Scientist: The target is ClpS, the ATP-dependent Clp protease adapter protein from a Myxococcales bacterium: MSTDDEHKRETDGDVLVRQKTQRPRKWRILMHNDDFTTMDFVINVLERFFRKSRAEATQLMLEVHQKGIAEVAQLTRDLAETKIAEVEAYCKLHRQPLQLSAEPL

The starting binder is a nanobody: EVQLVESGGGLVQPGGSLRLSCAASGSISSFYVMAWYRQAPGKGRELVAGIRRDGSTIYADSVKGRFTISRDNAKNTLYLQMNSLRPEDTAVYYCAFRLSEAPFGGPFDYWGQGTLVTVSS

Co-folded model of the target and the binder:
Amino acid sequence: MSTDDEHKRETDGDVLVRQKTQRPRKWRILMHNDDFTTMDFVINVLERFFRKSRAEATQLMLEVHQKGIAEVAQLTRDLAETKIAEVEAYCKLHRQPLQLSAEPL
Amino acid sequence: EVQLVESGGGLVQPGGSLRLSCAASGSISSFYVMAWYRQAPGKGRELVAGIRRDGSTIYADSVKGRFTISRDNAKNTLYLQMNSLRPEDTAVYYCAFRLSEAPFGGPFDYWGQGTLVTVSS
């Protein structure tokens, strides 16, 4: 006679709440040294795509040179992938062999 | 002071091959980097291939698999073997040598005067 089965409670909501509060994993973008990309182009990439001042970009370029590789940004995965694709297209347009990569933190 | 003289350019049909030479007036064994650059009419100069003192090489994407950089330290000569040539390879080709390490692609110390390569049917 009763049709109240529609009011039964769902008791398994704990997992959904925890999943919704997880923070996206950050990825570091790495710039690789080479002996052929011009210094001015490296500085320009750091200024244009990674929002460094000229002074910051110059120091980071020197760090990449000295260490062979250095972190230039930390972004979520989707943003890092998009940023790398943009920079790679810019490098191809300007015929520079500069290489970037990304890895999870 | 080192003088660099390129040779081996010329007219060639698409699909053909050329070997460029860059003869140096002195020893090349101590240079940190030696490279070939090219400049097409109305365009900027671009890297084609480079070889470091340790023998490691780099190539522009547009020439990978078709061009090979090499050197002969006994003859003080840098080479560029160019195979499967295309009309877009038409340019003046320059060799360039850098004595010492610099941040990234710092200035080269010596440049040749260039050799013209024309790829046309």

Where do they meet?

Colleague: Every structure and binding effect here is a prediction, and none has been measured. Numbering runs sequentially along each chain, without an antibody scheme. The site combines a target loop, Asn33 to Thr38, with helix residues such as Met39, Val42, Met61 and His65, and a second loop around Pro97. The nanobody's CDR3 reaches the helices, while all three CDRs touch the first loop.

Scientist: What does F104G in CDR3 do?

Colleague: It is expected to reduce affinity sharply. Binder Phe104 nestles among the target's Val42, Met61, Val64, Leu98 and the first loop. Glycine leaves no side chain to fill that space, and the model cannot place the variant reliably.

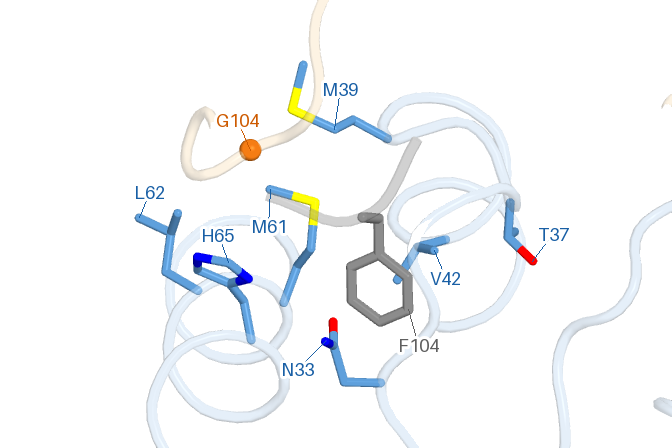
F104G laid onto the earlier pose near target Val42 and Met61, with the old side chain gray, the new residue orange and target residues blue. The close-ups each come from a single predicted structure, whose polar contacts are dashed; some don't hold up in repeat predictions, and the text doesn't count them.

Scientist: And R52K in CDR2 with G105E in CDR3?

Colleague: Predicted binding is weaker. Lys52 keeps the salt bridge to target Asp35, and Glu105 keeps the backbone hydrogen bond to target Thr37 while adding contact with Phe36 and Thr38. However, binder Arg98 loses its hydrogen bond to the Asp35 backbone. Either mutation could be responsible.

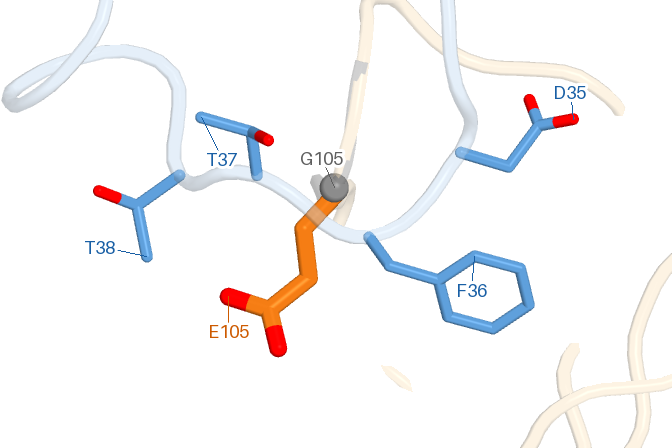
G105E beside target Phe36, Thr37 and Thr38.

Scientist: How about Y32H in CDR1 with P103Y in CDR3?

Colleague: That pair is less likely to bind, by the model. His32 still hydrogen-bonds to target Asp35 but lacks tyrosine's packing against it. Tyr103 meets the same target residues as proline: Met39, Leu62 and His65. The lost packing may matter, though the effects can't be separated.

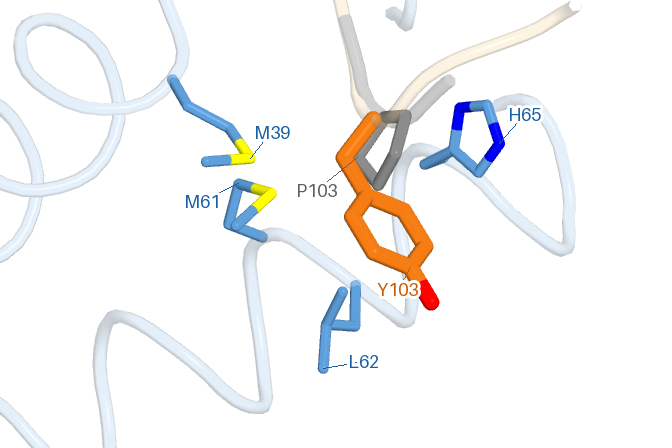
P103Y beside target Met39, Leu62 and His65.

Scientist: What comes of I58F in CDR2 with F104W?

Colleague: A large predicted gain, making this the best design so far. Phe58 retains isoleucine's contacts with target Phe36 and Pro97 and also reaches Asp34 and Gln99. Trp104 adds target Met39 and His65 and hydrogen-bonds to the Met61 backbone, which a phenylalanine ring cannot do. Binder residues 101 and 103 lose some packing, but the larger rings together seem to outweigh that. Both carry forward.

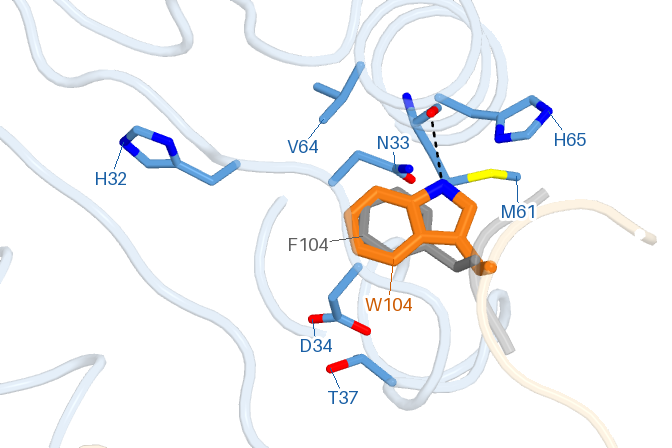
F104W among target Thr37, Met61, Val64 and His65.

Scientist: What if that design takes V33Y in CDR1?

Colleague: Predicted binding is much weaker, with no trustworthy placement. Binder Val33 lies against target Asp35 and Phe36, where a tyrosine ring is probably too bulky.

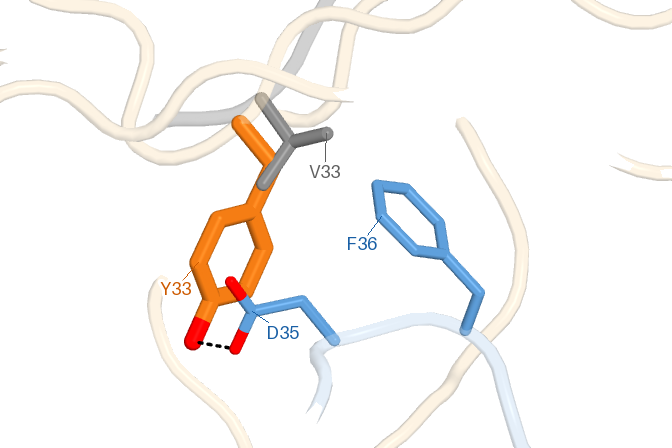
V33Y next to target Asp35 and Phe36.

Scientist: And E101S with G106A, both in CDR3?

Colleague: They are expected to enhance affinity, and both join the best design so far. Position 101 has no lasting target contact before or after, and 106 only grazes target Asp35 either way. A hydrogen bond appears between the backbone of framework Gly44 and target Arg95, but local contacts don't explain the gain.

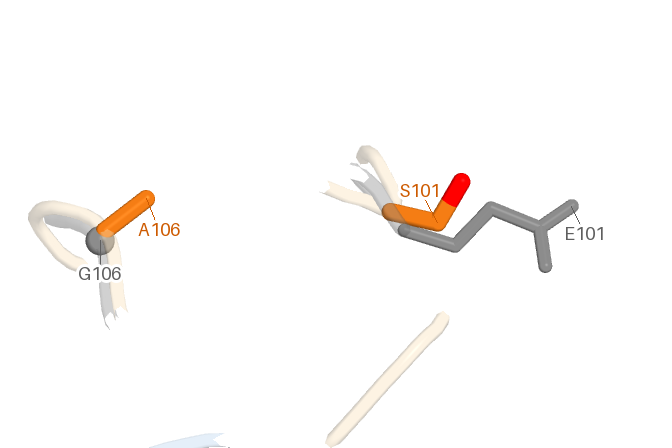
E101S and G106A, with no target residue close enough to draw.

Scientist: How do F58I and Y59F in CDR2 fare?

Colleague: They bring a large predicted loss. Ile58 touches only target Phe36, giving up Asp34, Pro97 and Gln99. Position 59 loses its backbone hydrogen bond to Gln99, and binder Tyr32 and Asp61 lose hydrogen bonds too. Phenylalanine has the same backbone as tyrosine, so this edge of the interface may have shifted.

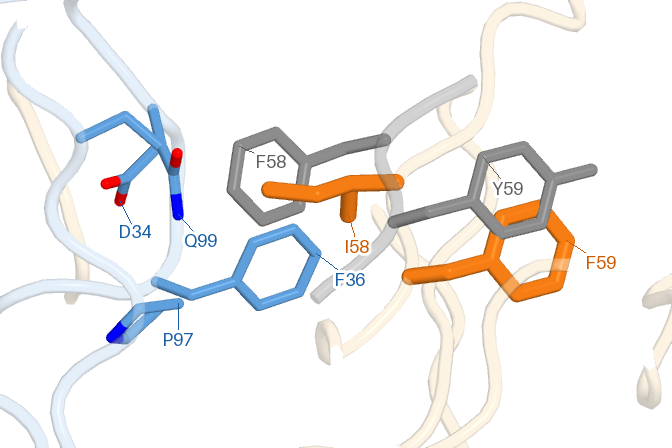
F58I and Y59F near target Asp34, Phe36, Pro97 and Gln99.

Scientist: What about R98K in CDR3?

Colleague: The variant is far less likely to bind, by the model. Arg98 hydrogen-bonds to the backbone of target Asp35, whereas lysine scarcely reaches that residue. Binder Tyr32 and Phe58 also lose contacts. Charge alone seems insufficient, and arginine's longer reach and branched hydrogen-bonding tip probably matter.

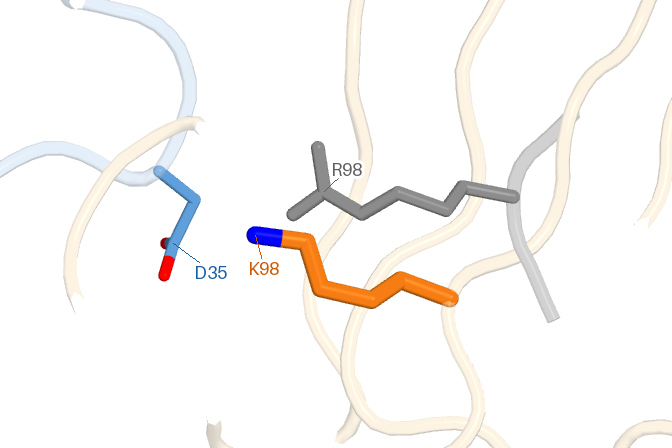
R98K beside target Asp35.

Scientist: And R52K paired with G105P?

Colleague: Predicted binding is far weaker, and the model settles on no dependable complex. Binder Gly105 makes a backbone hydrogen bond with target Thr37. Proline lacks an amide hydrogen and restricts the backbone, which could break that pairing. Lysine might also disturb the salt bridge from position 52 to target Asp35.

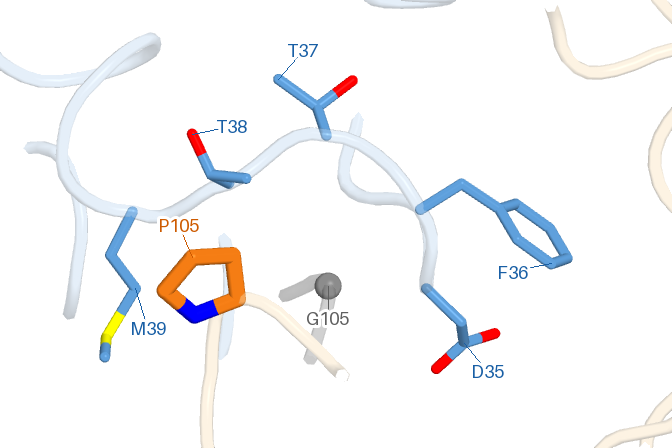
G105P laid onto the earlier pose near target Phe36 and Thr37.

Scientist: What happens with V33E and G105Y?

Colleague: They are expected to reduce affinity greatly, and the binder's position becomes uncertain. Glu33 replaces a nonpolar contact with target Phe36 and brings negative charge near Asp35. Tyr105 may crowd the backbone pairing with target Thr37. Either or both could contribute.

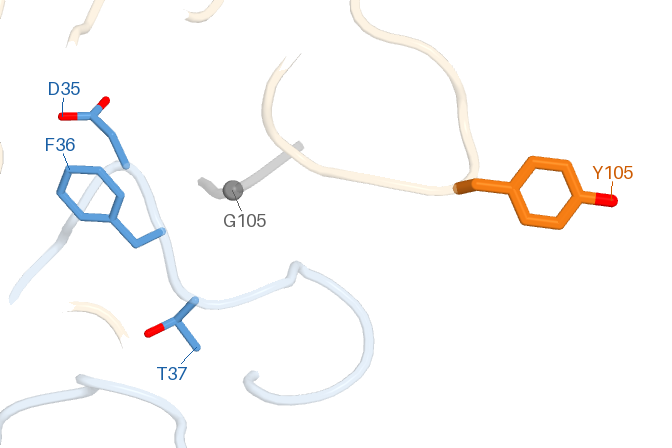
G105Y laid onto the earlier pose near target Asp35, Phe36 and Thr37.

Scientist: How about P103T with W104M?

Colleague: That is a large predicted loss, with no reliable binding arrangement. Flexible methionine has neither tryptophan's broad face nor its hydrogen-bond donor for the target's Met61 backbone. Threonine also replaces the proline resting against target His65, and its share is unknown.

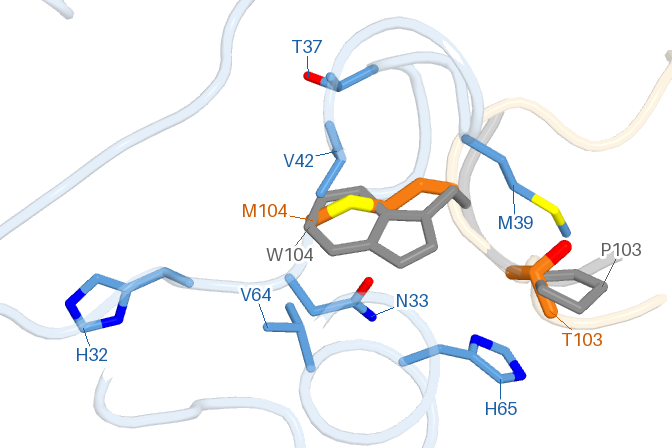
P103T and W104M near target Met39, Val42, Val64 and His65.

Scientist: And F58V alone?

Colleague: Predicted binding is weaker. Valine keeps only target Phe36, losing Asp34, Pro97 and Gln99, and the backbone hydrogen bonds from binder Gly44 and Tyr59 disappear. As with isoleucine, a shorter side chain apparently cannot span this patch.

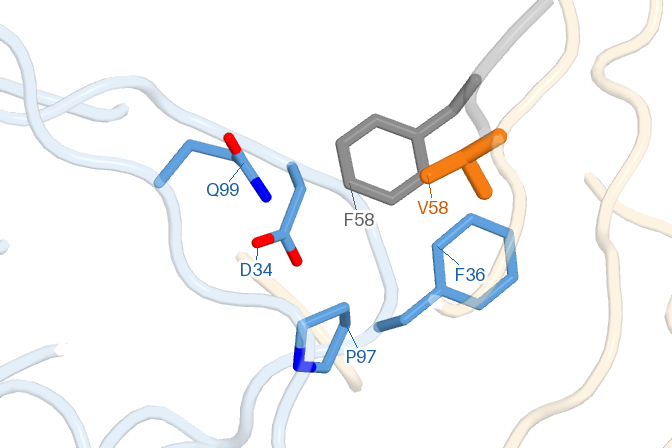
F58V near target Asp34, Phe36, Pro97 and Gln99.

Scientist: What does P103V do?

Colleague: It gives a predicted gain and joins the best design so far. Proline at this stage touches only target His65, while valine reaches Met39 as well. A compact nonpolar branch seems to suit that helical surface beside binder Trp104.

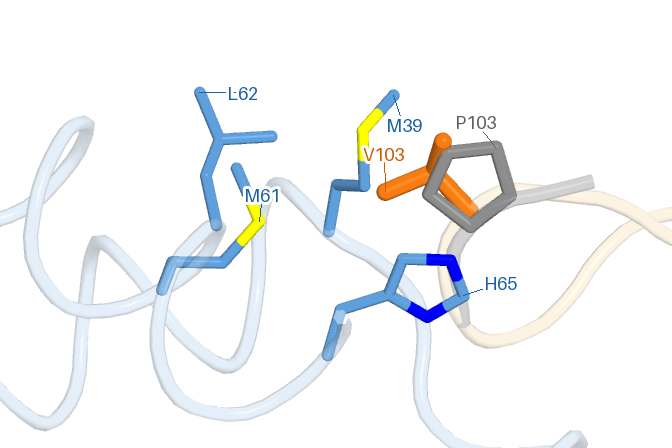
P103V beside target Met39 and His65.

Scientist: And W104F on that background?

Colleague: It is expected to reduce affinity. Phenylalanine loses the hydrogen bond to the target's Met61 backbone and contact with Met31, His32, Met39 and Leu98. Binder Val103 picks up target Met61 and Leu62, but binder Tyr59 and Lys64 lose hydrogen bonds to Gln99. This isolates a benefit of tryptophan, probably from both size and hydrogen bonding.

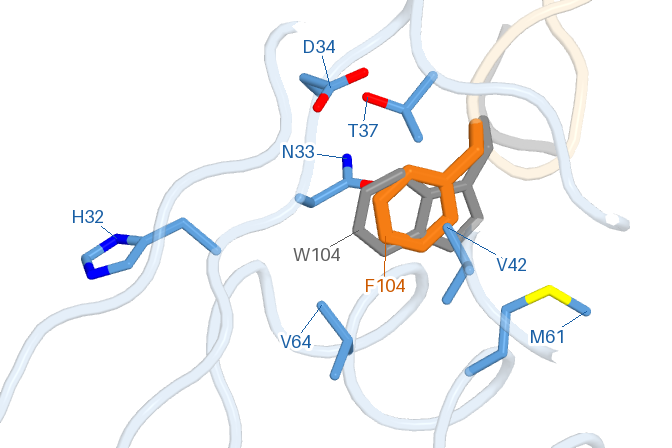
W104F among target His32, Val42, Met61 and Val64.

Scientist: What about R98F?

Colleague: By the model, it is much less likely to bind. The hydrogen bond to the target's Asp35 backbone is gone, and the nanobody adopts a different pose, with Phe98 against target Met39, Leu62 and His65. Together with the lysine variant, this suggests that arginine helps hold the binder's orientation.

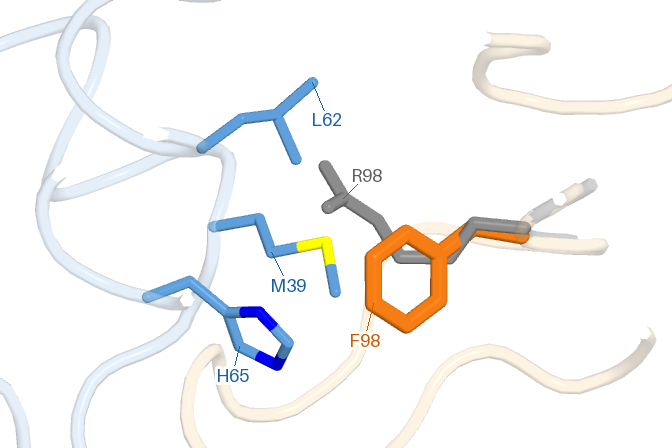
R98F near target Met39, Leu62 and His65, with the old binder laid onto the new pose.

Scientist: And F58Y with W104L?

Colleague: The predicted loss is large, and no placement is convincing. Leucine is smaller than tryptophan and cannot make its side-chain hydrogen bond to target Met61, a plausible cause. Tyr58 adds a hydroxyl to the ring near target Phe36 and Pro97, but its own effect is unresolved.

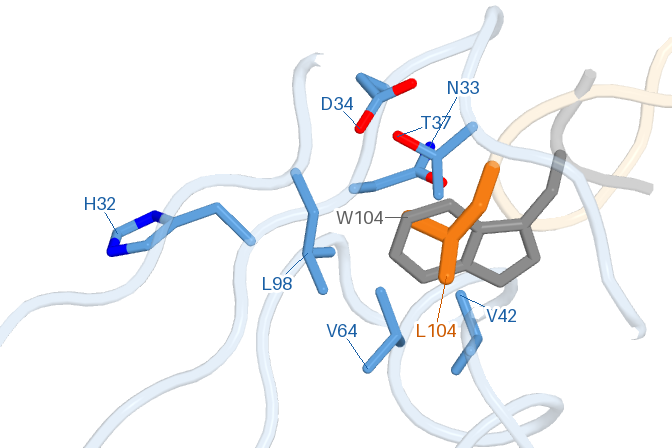
W104L among target Thr37, Val42, Val64 and Leu98.

Scientist: Which design is best overall?

Colleague: The one carrying I58F, E101S, P103V, F104W and G106A. Its predicted binding is much stronger than the starting nanobody's, and its interface is modelled with confidence.

Its sequence is: EVQLVESGGGLVQPGGSLRLSCAASGSISSFYVMAWYRQAPGKGRELVAGIRRDGSTFYADSVKGRFTISRDNAKNTLYLQMNSLRPEDTAVYYCAFRLSSAVWGAPFDYWGQGTLVTVSS

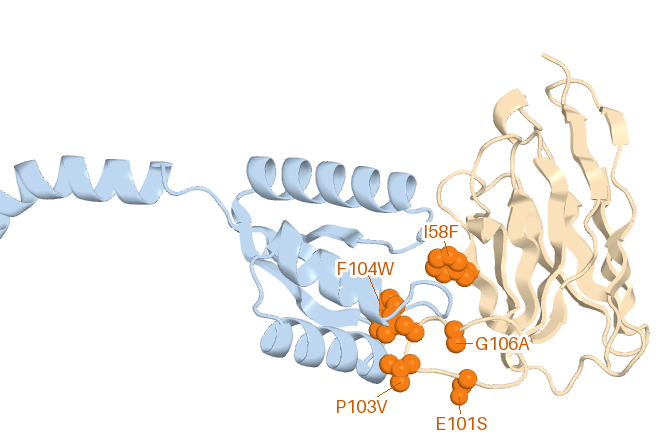
The final complex, with the target pale blue, the binder pale orange and side chains that differ from the start as orange spheres.

Scientist: So what does this target want from a binder?

Colleague: The predictions favor tryptophan at binder position 104, filling the pocket lined by target Val42, Met61, Val64 and Leu98 and hydrogen-bonding to the Met61 backbone. They favor valine beside it at 103, and phenylalanine at 58 to span target Asp34, Phe36, Pro97 and Gln99. Target Asp35 is best met by binder Arg98, supported by Tyr32 and Arg52, and target Phe36 by a small nonpolar residue at 33. Glycine at 105 preserves the backbone pairing with target Thr37, though its replacements appear only alongside other mutations. Ser101 and Ala106 are favored as a pair, for unclear reasons. The predictions argue against smaller side chains at 58 or 104, a bulky ring at 33, and replacing Arg98, even with another positive charge.